# Designing a minibinder against bacterial DNA polymerase III subunit delta

Target sequence: MLEIQRLSVAEAAILLEGARLKATELAIPMCTAVTDESGHLITFERMDGGKISSISIAIDKAFTGAVARKGTHVYNQLCVPGKGTFGIHVTNGGHFSIIGGGLPVTVNGAIVGGVGVSSGTADEDLIVAEAAVAWFRERTGFAE

Starting binder sequence: GDDEYTTQTIYPLRDERQLESILDFLRRNRVIRDRGDDDDEITPTIEEETTVKNDDGSYTLYLVQRYRRRR

All structures and outcomes here are computed predictions, plausible but not verified by experiment.

## Step 1

Assume Gln8Tyr, Ile10Phe and Ile32Phe are introduced into the binder. Is binding predicted to drop?

Prediction: Yes, sharply. In the binder's first strand, Tyr8 adds packing on target Asp48, and Phe10 on target Leu41 and Phe44, with backbone hydrogen bonds intact. However, Phe32 loses the loop's contact with target Glu17 and Leu21, and binder Tyr67 stops hydrogen bonding to target Arg20. These losses may outweigh the added aromatic packing.

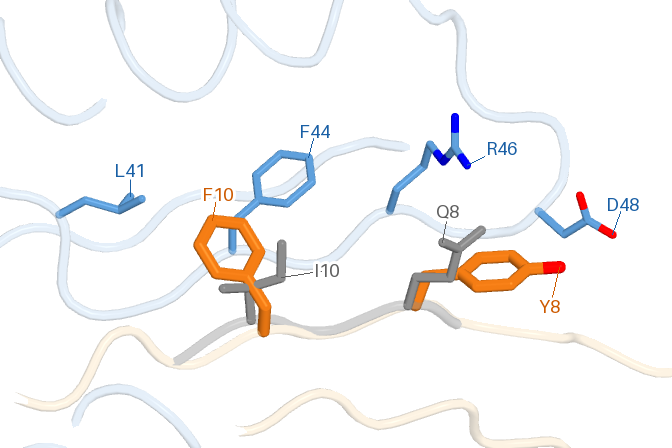
Ile10Phe and Gln8Tyr with target Leu41, Phe44, Arg46 and Asp48; old side chains are gray, new ones orange and target residues blue. Dashes in these pictures mark polar contacts in a single prediction; the discussion ignores those that don't recur across predictions.

## Step 2

How would you rate Gln8Glu with Arg35His for binding?

Prediction: Neutral, most likely. Glu8 keeps the backbone hydrogen bond to target Arg46 and adds a salt bridge with it, perhaps worth little in competition with water. Loop position 35 has no steady target contact either way. The starting design remains the running best.

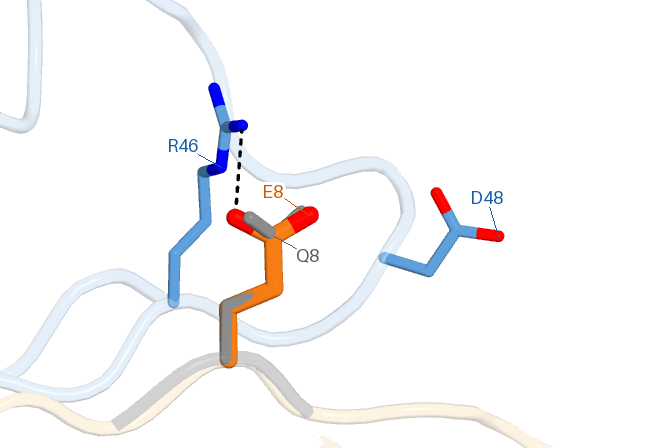
Gln8Glu with target Arg46 and Asp48.

## Step 3

True or false: Pro12Thr with Gln18Leu would cost the binder some binding.

Prediction: True, a great deal. Before the change, the binder's strand residue Pro12 rests on target Ile42, and its helix residue Gln18 grazes target Val9. The variant cannot be placed reliably on the target, so contacts cannot explain the loss.

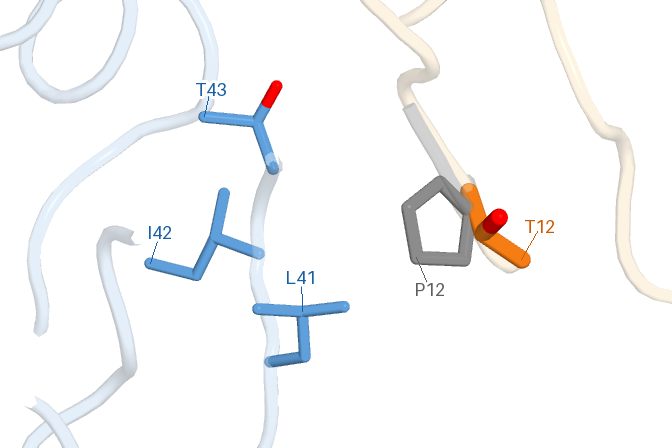
Pro12Thr, overlaid on the earlier design's pose, with target Leu41, Ile42 and Thr43.

## Step 4

Is the variant with Tyr5Pro, Asn29Phe and Ile32Gly predicted to improve on the running best?

Prediction: No, it is a step backward. Pro5 gives up the tyrosine's packing on target Arg20, Thr24 and Met47. In the binder's loop, Phe29 cannot make the asparagine's hydrogen bond to target Arg139, and Gly32 has no side chain to cover target Glu17 and Leu21. Any of these losses could be responsible.

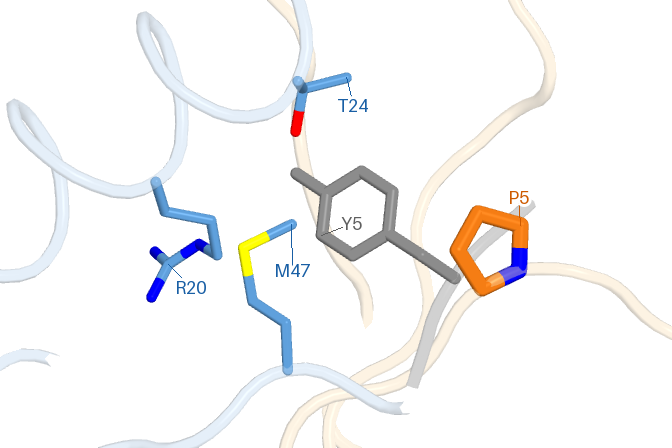
Tyr5Pro with target Arg20, Thr24 and Met47.

## Step 5

Would a variant with Tyr5Leu and Tyr67Ile bind less well than the running best?

Prediction: Yes, less well. Leu5 still touches target Thr24 and Met47 but no longer Arg20. Ile67, in the binder's third strand, packs on that arginine without the former hydrogen bond. Flat rings stack well against arginine, so removing both may cost more than binder Arg69 gains by reaching target Ala27.

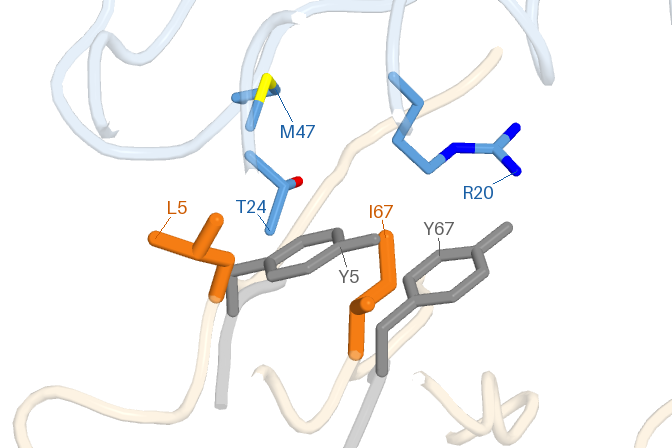
Tyr5Leu and Tyr67Ile with target Arg20, Thr24 and Met47.

## Step 6

Assume Pro12Leu and Gln18Glu are introduced. Is binding predicted to drop?

Prediction: No, it rises, and this variant becomes the running best. Where proline packs on target Ile42, Leu12 makes a backbone hydrogen bond with it and packs on target Leu41. Glu18 settles more closely against target Val9.

Proline lacks a backbone NH, so replacing it can extend strand pairing. Threonine also supplies an NH, yet fares badly in step 3, which suggests that leucine's hydrophobic side chain or the residue at 18 matters too.

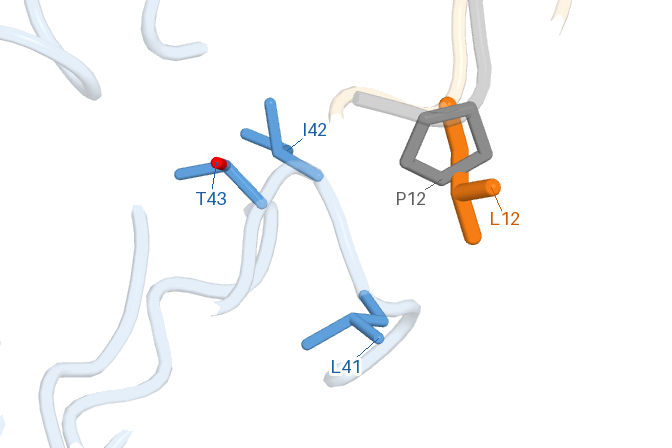
Pro12Leu with target Leu41, Ile42 and Thr43.

## Step 7

Rate Ile22Tyr, Arg35Lys and Arg69Asn together as a change to binding.

Prediction: Harmful, most likely. Tyr22, in the binder's helix, packs on target Val9 as isoleucine does, and Lys35 stays clear of the target. Asn69, in the third strand, turns a glancing contact with target Thr24 into packing. These contacts do not explain the decline.

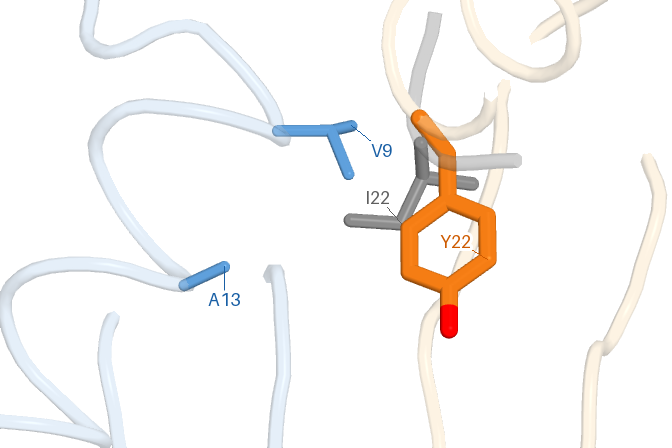
Ile22Tyr with target Val9 and Ala13.

## Step 8

True or false: Gly1Ser, Asp2Leu and Ser21Glu together would weaken binding.

Prediction: False; binding improves, and all three are carried forward. The binder's previously detached N-terminus now meets a target helix and the loop after it. Ser1 brushes the surface, while Leu2 packs on target Thr24 and Ala27 and forms a backbone hydrogen bond with Thr24.

In the binder's helix, Glu21 reaches further than serine, packing on target Val9 and Ala10 and hydrogen bonding to target Ser8 and the Ala10 backbone. Acidic side chains suit the exposed NH groups at the start of a helix. Either patch could supply the gain.

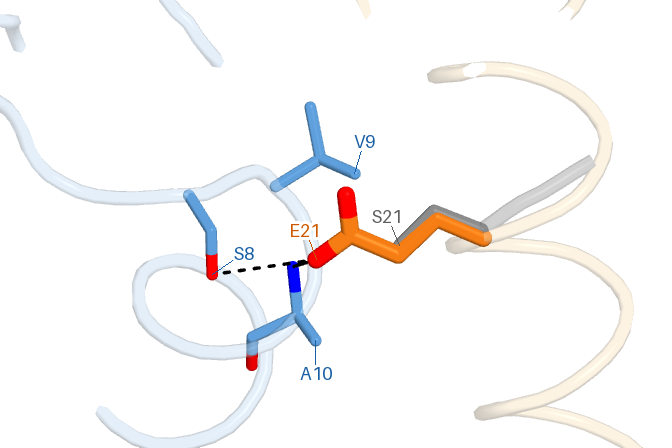
Ser21Glu with target Ser8, Val9 and Ala10.

## Step 9

Is the variant with Gln8Tyr, Tyr11Arg and Phe25Leu predicted to be an improvement?

Prediction: No, it is far worse, with no dependable binding arrangement. In the running best, binder Tyr11 lies on target Ala13 and Thr43, and binder Phe25 covers target Ala10, Ala13 and Ile14. Swapping these rings for a charge and a smaller side chain plausibly undermines a largely nonpolar patch, though Tyr8 may contribute.

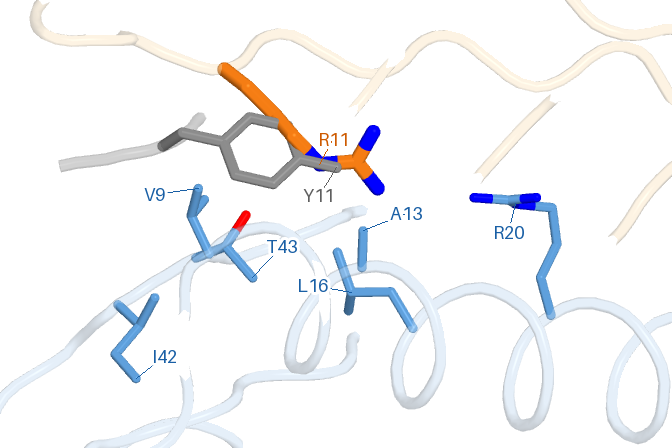
Tyr11Arg with target Val9, Ala13, Leu16, Arg20, Ile42 and Thr43.

## Step 10

Would Gln8Glu with Glu21Ala bind less well than the running best?

Prediction: No, about as well, and the running best stays. Glu8 retains the backbone bond to target Arg46, this time without a salt bridge. Ala21 loses the glutamate's hydrogen bonds and only skims target Val9. Those bonds therefore seem dispensable, hinting that the N-terminus matters more in step 8.

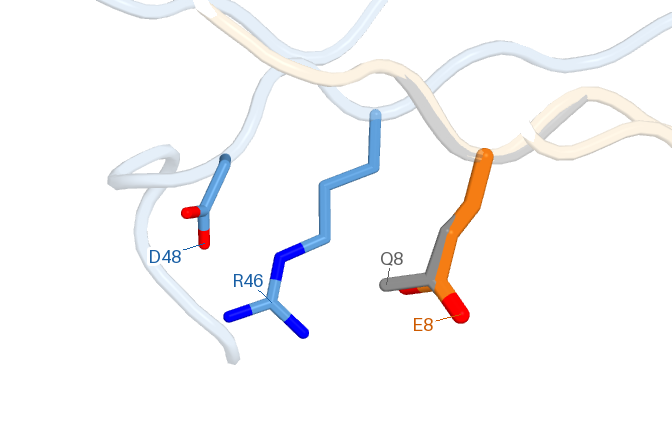
Gln8Glu beside target Arg46 and Asp48.

## Step 11

Assume Tyr11Lys and Arg14Ser are introduced. Is binding predicted to drop?

Prediction: Yes, steeply, and no trustworthy complex emerges. Ser14 removes a loop charge that lies near target Arg6, which should ease repulsion, though the arginine also packs there. Lys11 is the likelier problem, since it puts a charge in place of the ring covering target Ala13 and Thr43.

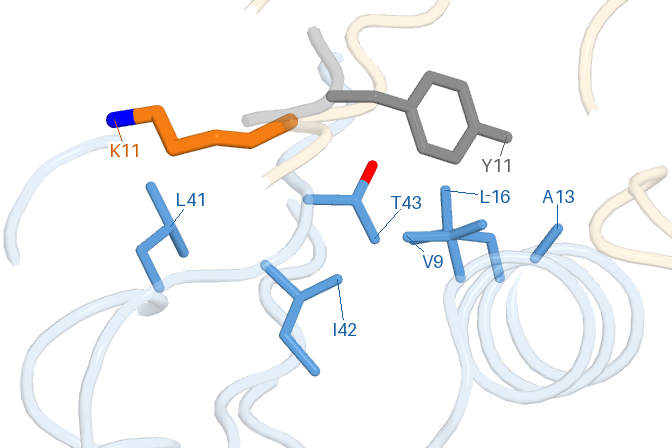
Tyr11Lys, overlaid on the earlier design's pose, with target Val9, Ala13, Leu16, Leu41, Ile42 and Thr43.

## Step 12

How would you rate Tyr11Met with Phe25Val?

Prediction: Harmful, most likely. Met11 touches target Val9 and Thr43 but leaves Ala13, while Val25 retains only a faint contact with target Ala10. Binder Ile10 also loses its packing on target Phe44. Both replacements are hydrophobic, so this patch appears to need size and shape as well.

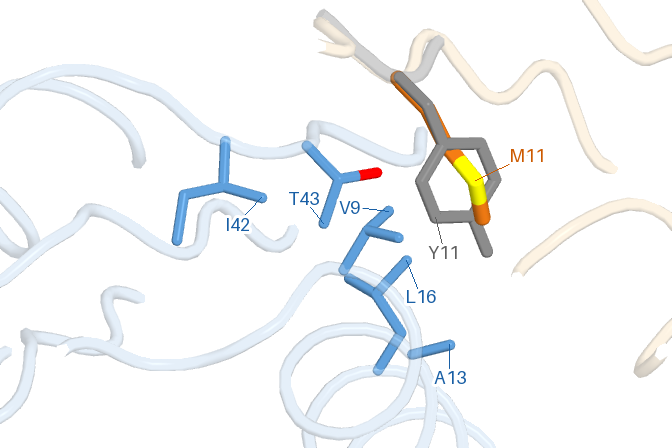
Tyr11Met with target Val9, Ala13, Leu16, Ile42 and Thr43.

## Step 13

True or false: Asp34Pro with Tyr67Phe would cost the binder some binding.

Prediction: False; it gains binding and becomes the running best. Unlike the aspartate, Pro34 packs on target Leu21, as does nearby binder Ile32. Proline offers a nonpolar surface and may stiffen this loop. Phe67 keeps a ring against target Arg20 without the hydroxyl's hydrogen bond, so that bond seems unnecessary. The two substitutions' shares cannot be separated.

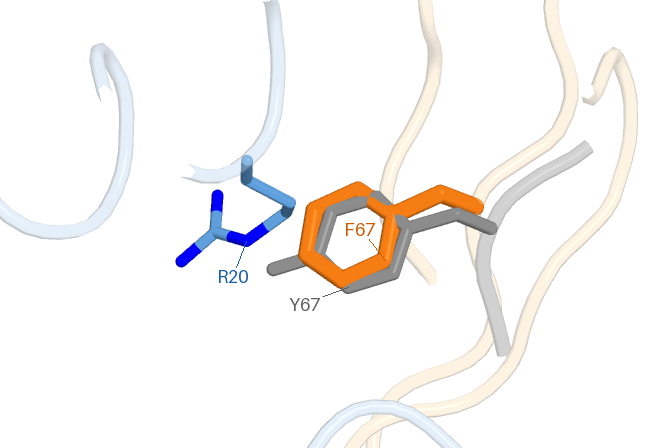
Tyr67Phe with target Arg20.

## Step 14

Is the variant with Gln8Ile, Thr9Arg and Phe67Tyr predicted to improve on the running best?

Prediction: No, it is a large step backward. Ile8 keeps the backbone bond to target Arg46, and Tyr67 restores the hydrogen bond to target Arg20. In the binder's first strand, Arg9 trades threonine's hydrogen bond to target Glu45 for a salt bridge and packs on target Leu16. It also sits close to target Arg20, where repulsion and crowding may outweigh the new contacts.

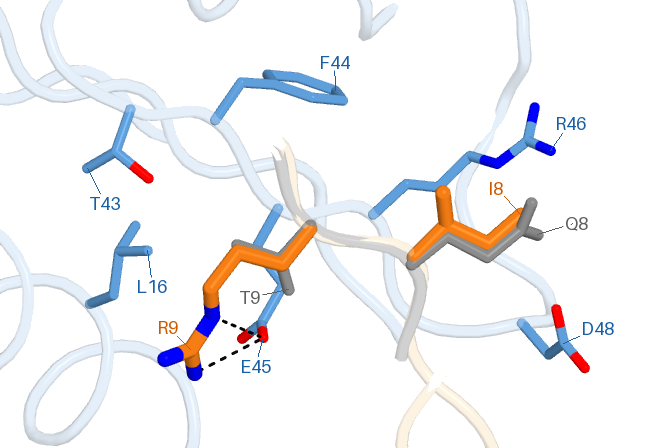
Thr9Arg and Gln8Ile with target Leu16, Thr43, Phe44, Glu45, Arg46 and Asp48.

## Step 15

Would Tyr11Gln with Phe67Tyr bind less well than the running best?

Prediction: Yes, much less well. Gln11 hydrogen bonds to target Thr43 but gives up the ring's packing there and on target Ala13. Tyr67 again hydrogen bonds to target Arg20. Since earlier running bests carry Tyr67, position 11 is the likelier cause, with a polar contact substituting poorly for broad packing.

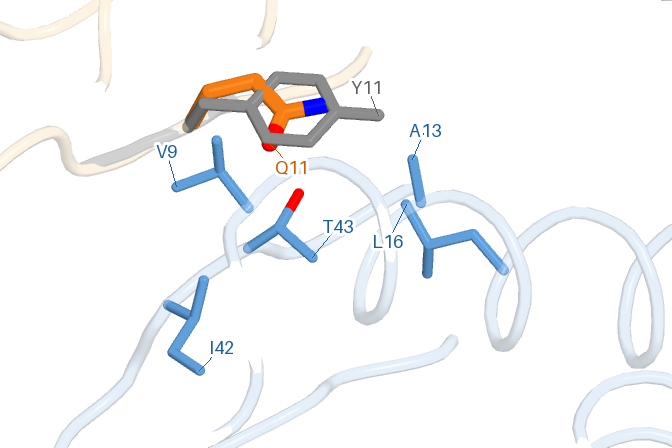
Tyr11Gln with target Val9, Ala13, Leu16, Ile42 and Thr43.

## Step 16

Assume Tyr11Leu, Arg14Lys and Glu18Tyr are introduced. Is binding predicted to drop?

Prediction: Yes, substantially. Leu11 packs on target Val9 and Thr43 but misses Ala13. Lys14 moves away from target Arg6, and Tyr18 loses contact with target Val9. Binder Ile10 also loses its backbone bond to target Thr43 and its packing on target Phe44, suggesting that the strand pairing loosens.

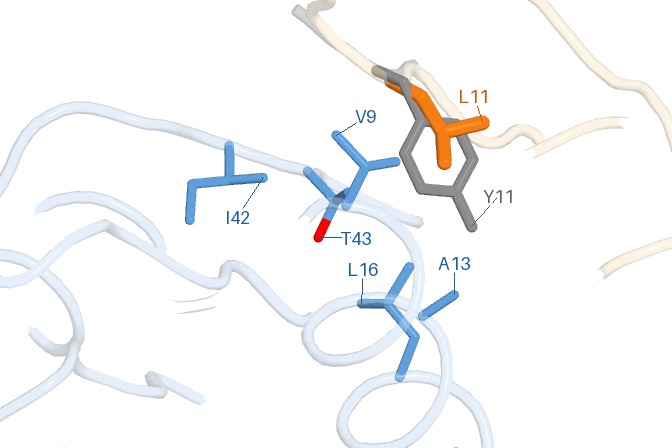
Tyr11Leu with target Val9, Ala13, Leu16, Ile42 and Thr43.

## The resulting design

The best design overall comes from step 13 and carries Gly1Ser, Asp2Leu, Pro12Leu, Gln18Glu, Ser21Glu, Asp34Pro and Tyr67Phe. It is predicted to bind far better than the starting design, with a confidently modelled interface.

Final sequence: SLDEYTTQTIYLLRDERELEEILDFLRRNRVIRPRGDDDDEITPTIEEETTVKNDDGSYTLYLVQRFRRRR

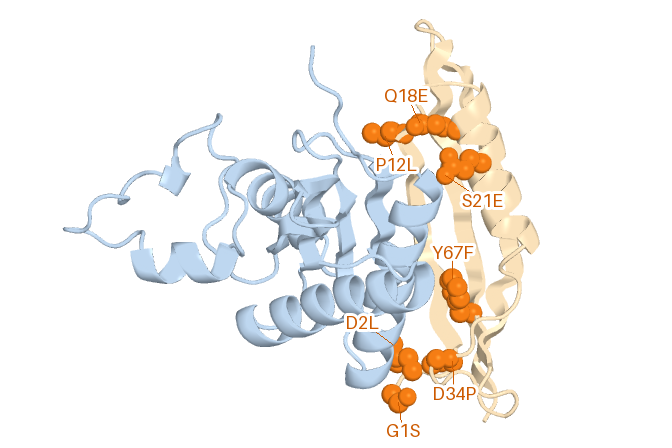
The final complex, with the target pale blue, the binder pale orange and side chains that differ from the start as orange spheres.

## What this target wants from a binder

The predictions favor a binder strand paired along target Ile42 to Asp48, through backbone hydrogen bonds from binder positions 6, 8, 10 and 12. Position 8 accepts glutamine or glutamate. Position 9 appears to suit a small polar threonine beside target Glu45, and position 12 a leucine against target Leu41.

Aromatic rings are favored over the target's helical surface: binder Tyr11 and Phe25 around target Ala13, and binder Tyr5 and Phe67 against target Arg20. Every variant replacing Tyr11 fares worse, although each includes other substitutions. At the edges, the predictions favor nonpolar packing, with binder Leu2 on target Thr24 and Ala27, and binder Ile32 and Pro34 on target Leu21.

They argue against replacing those rings with charged, polar or aliphatic side chains, giving up Ile32, or bringing a positive charge close to target Arg20. Added salt bridges and side-chain hydrogen bonds show little predicted benefit, especially when packing is lost in exchange.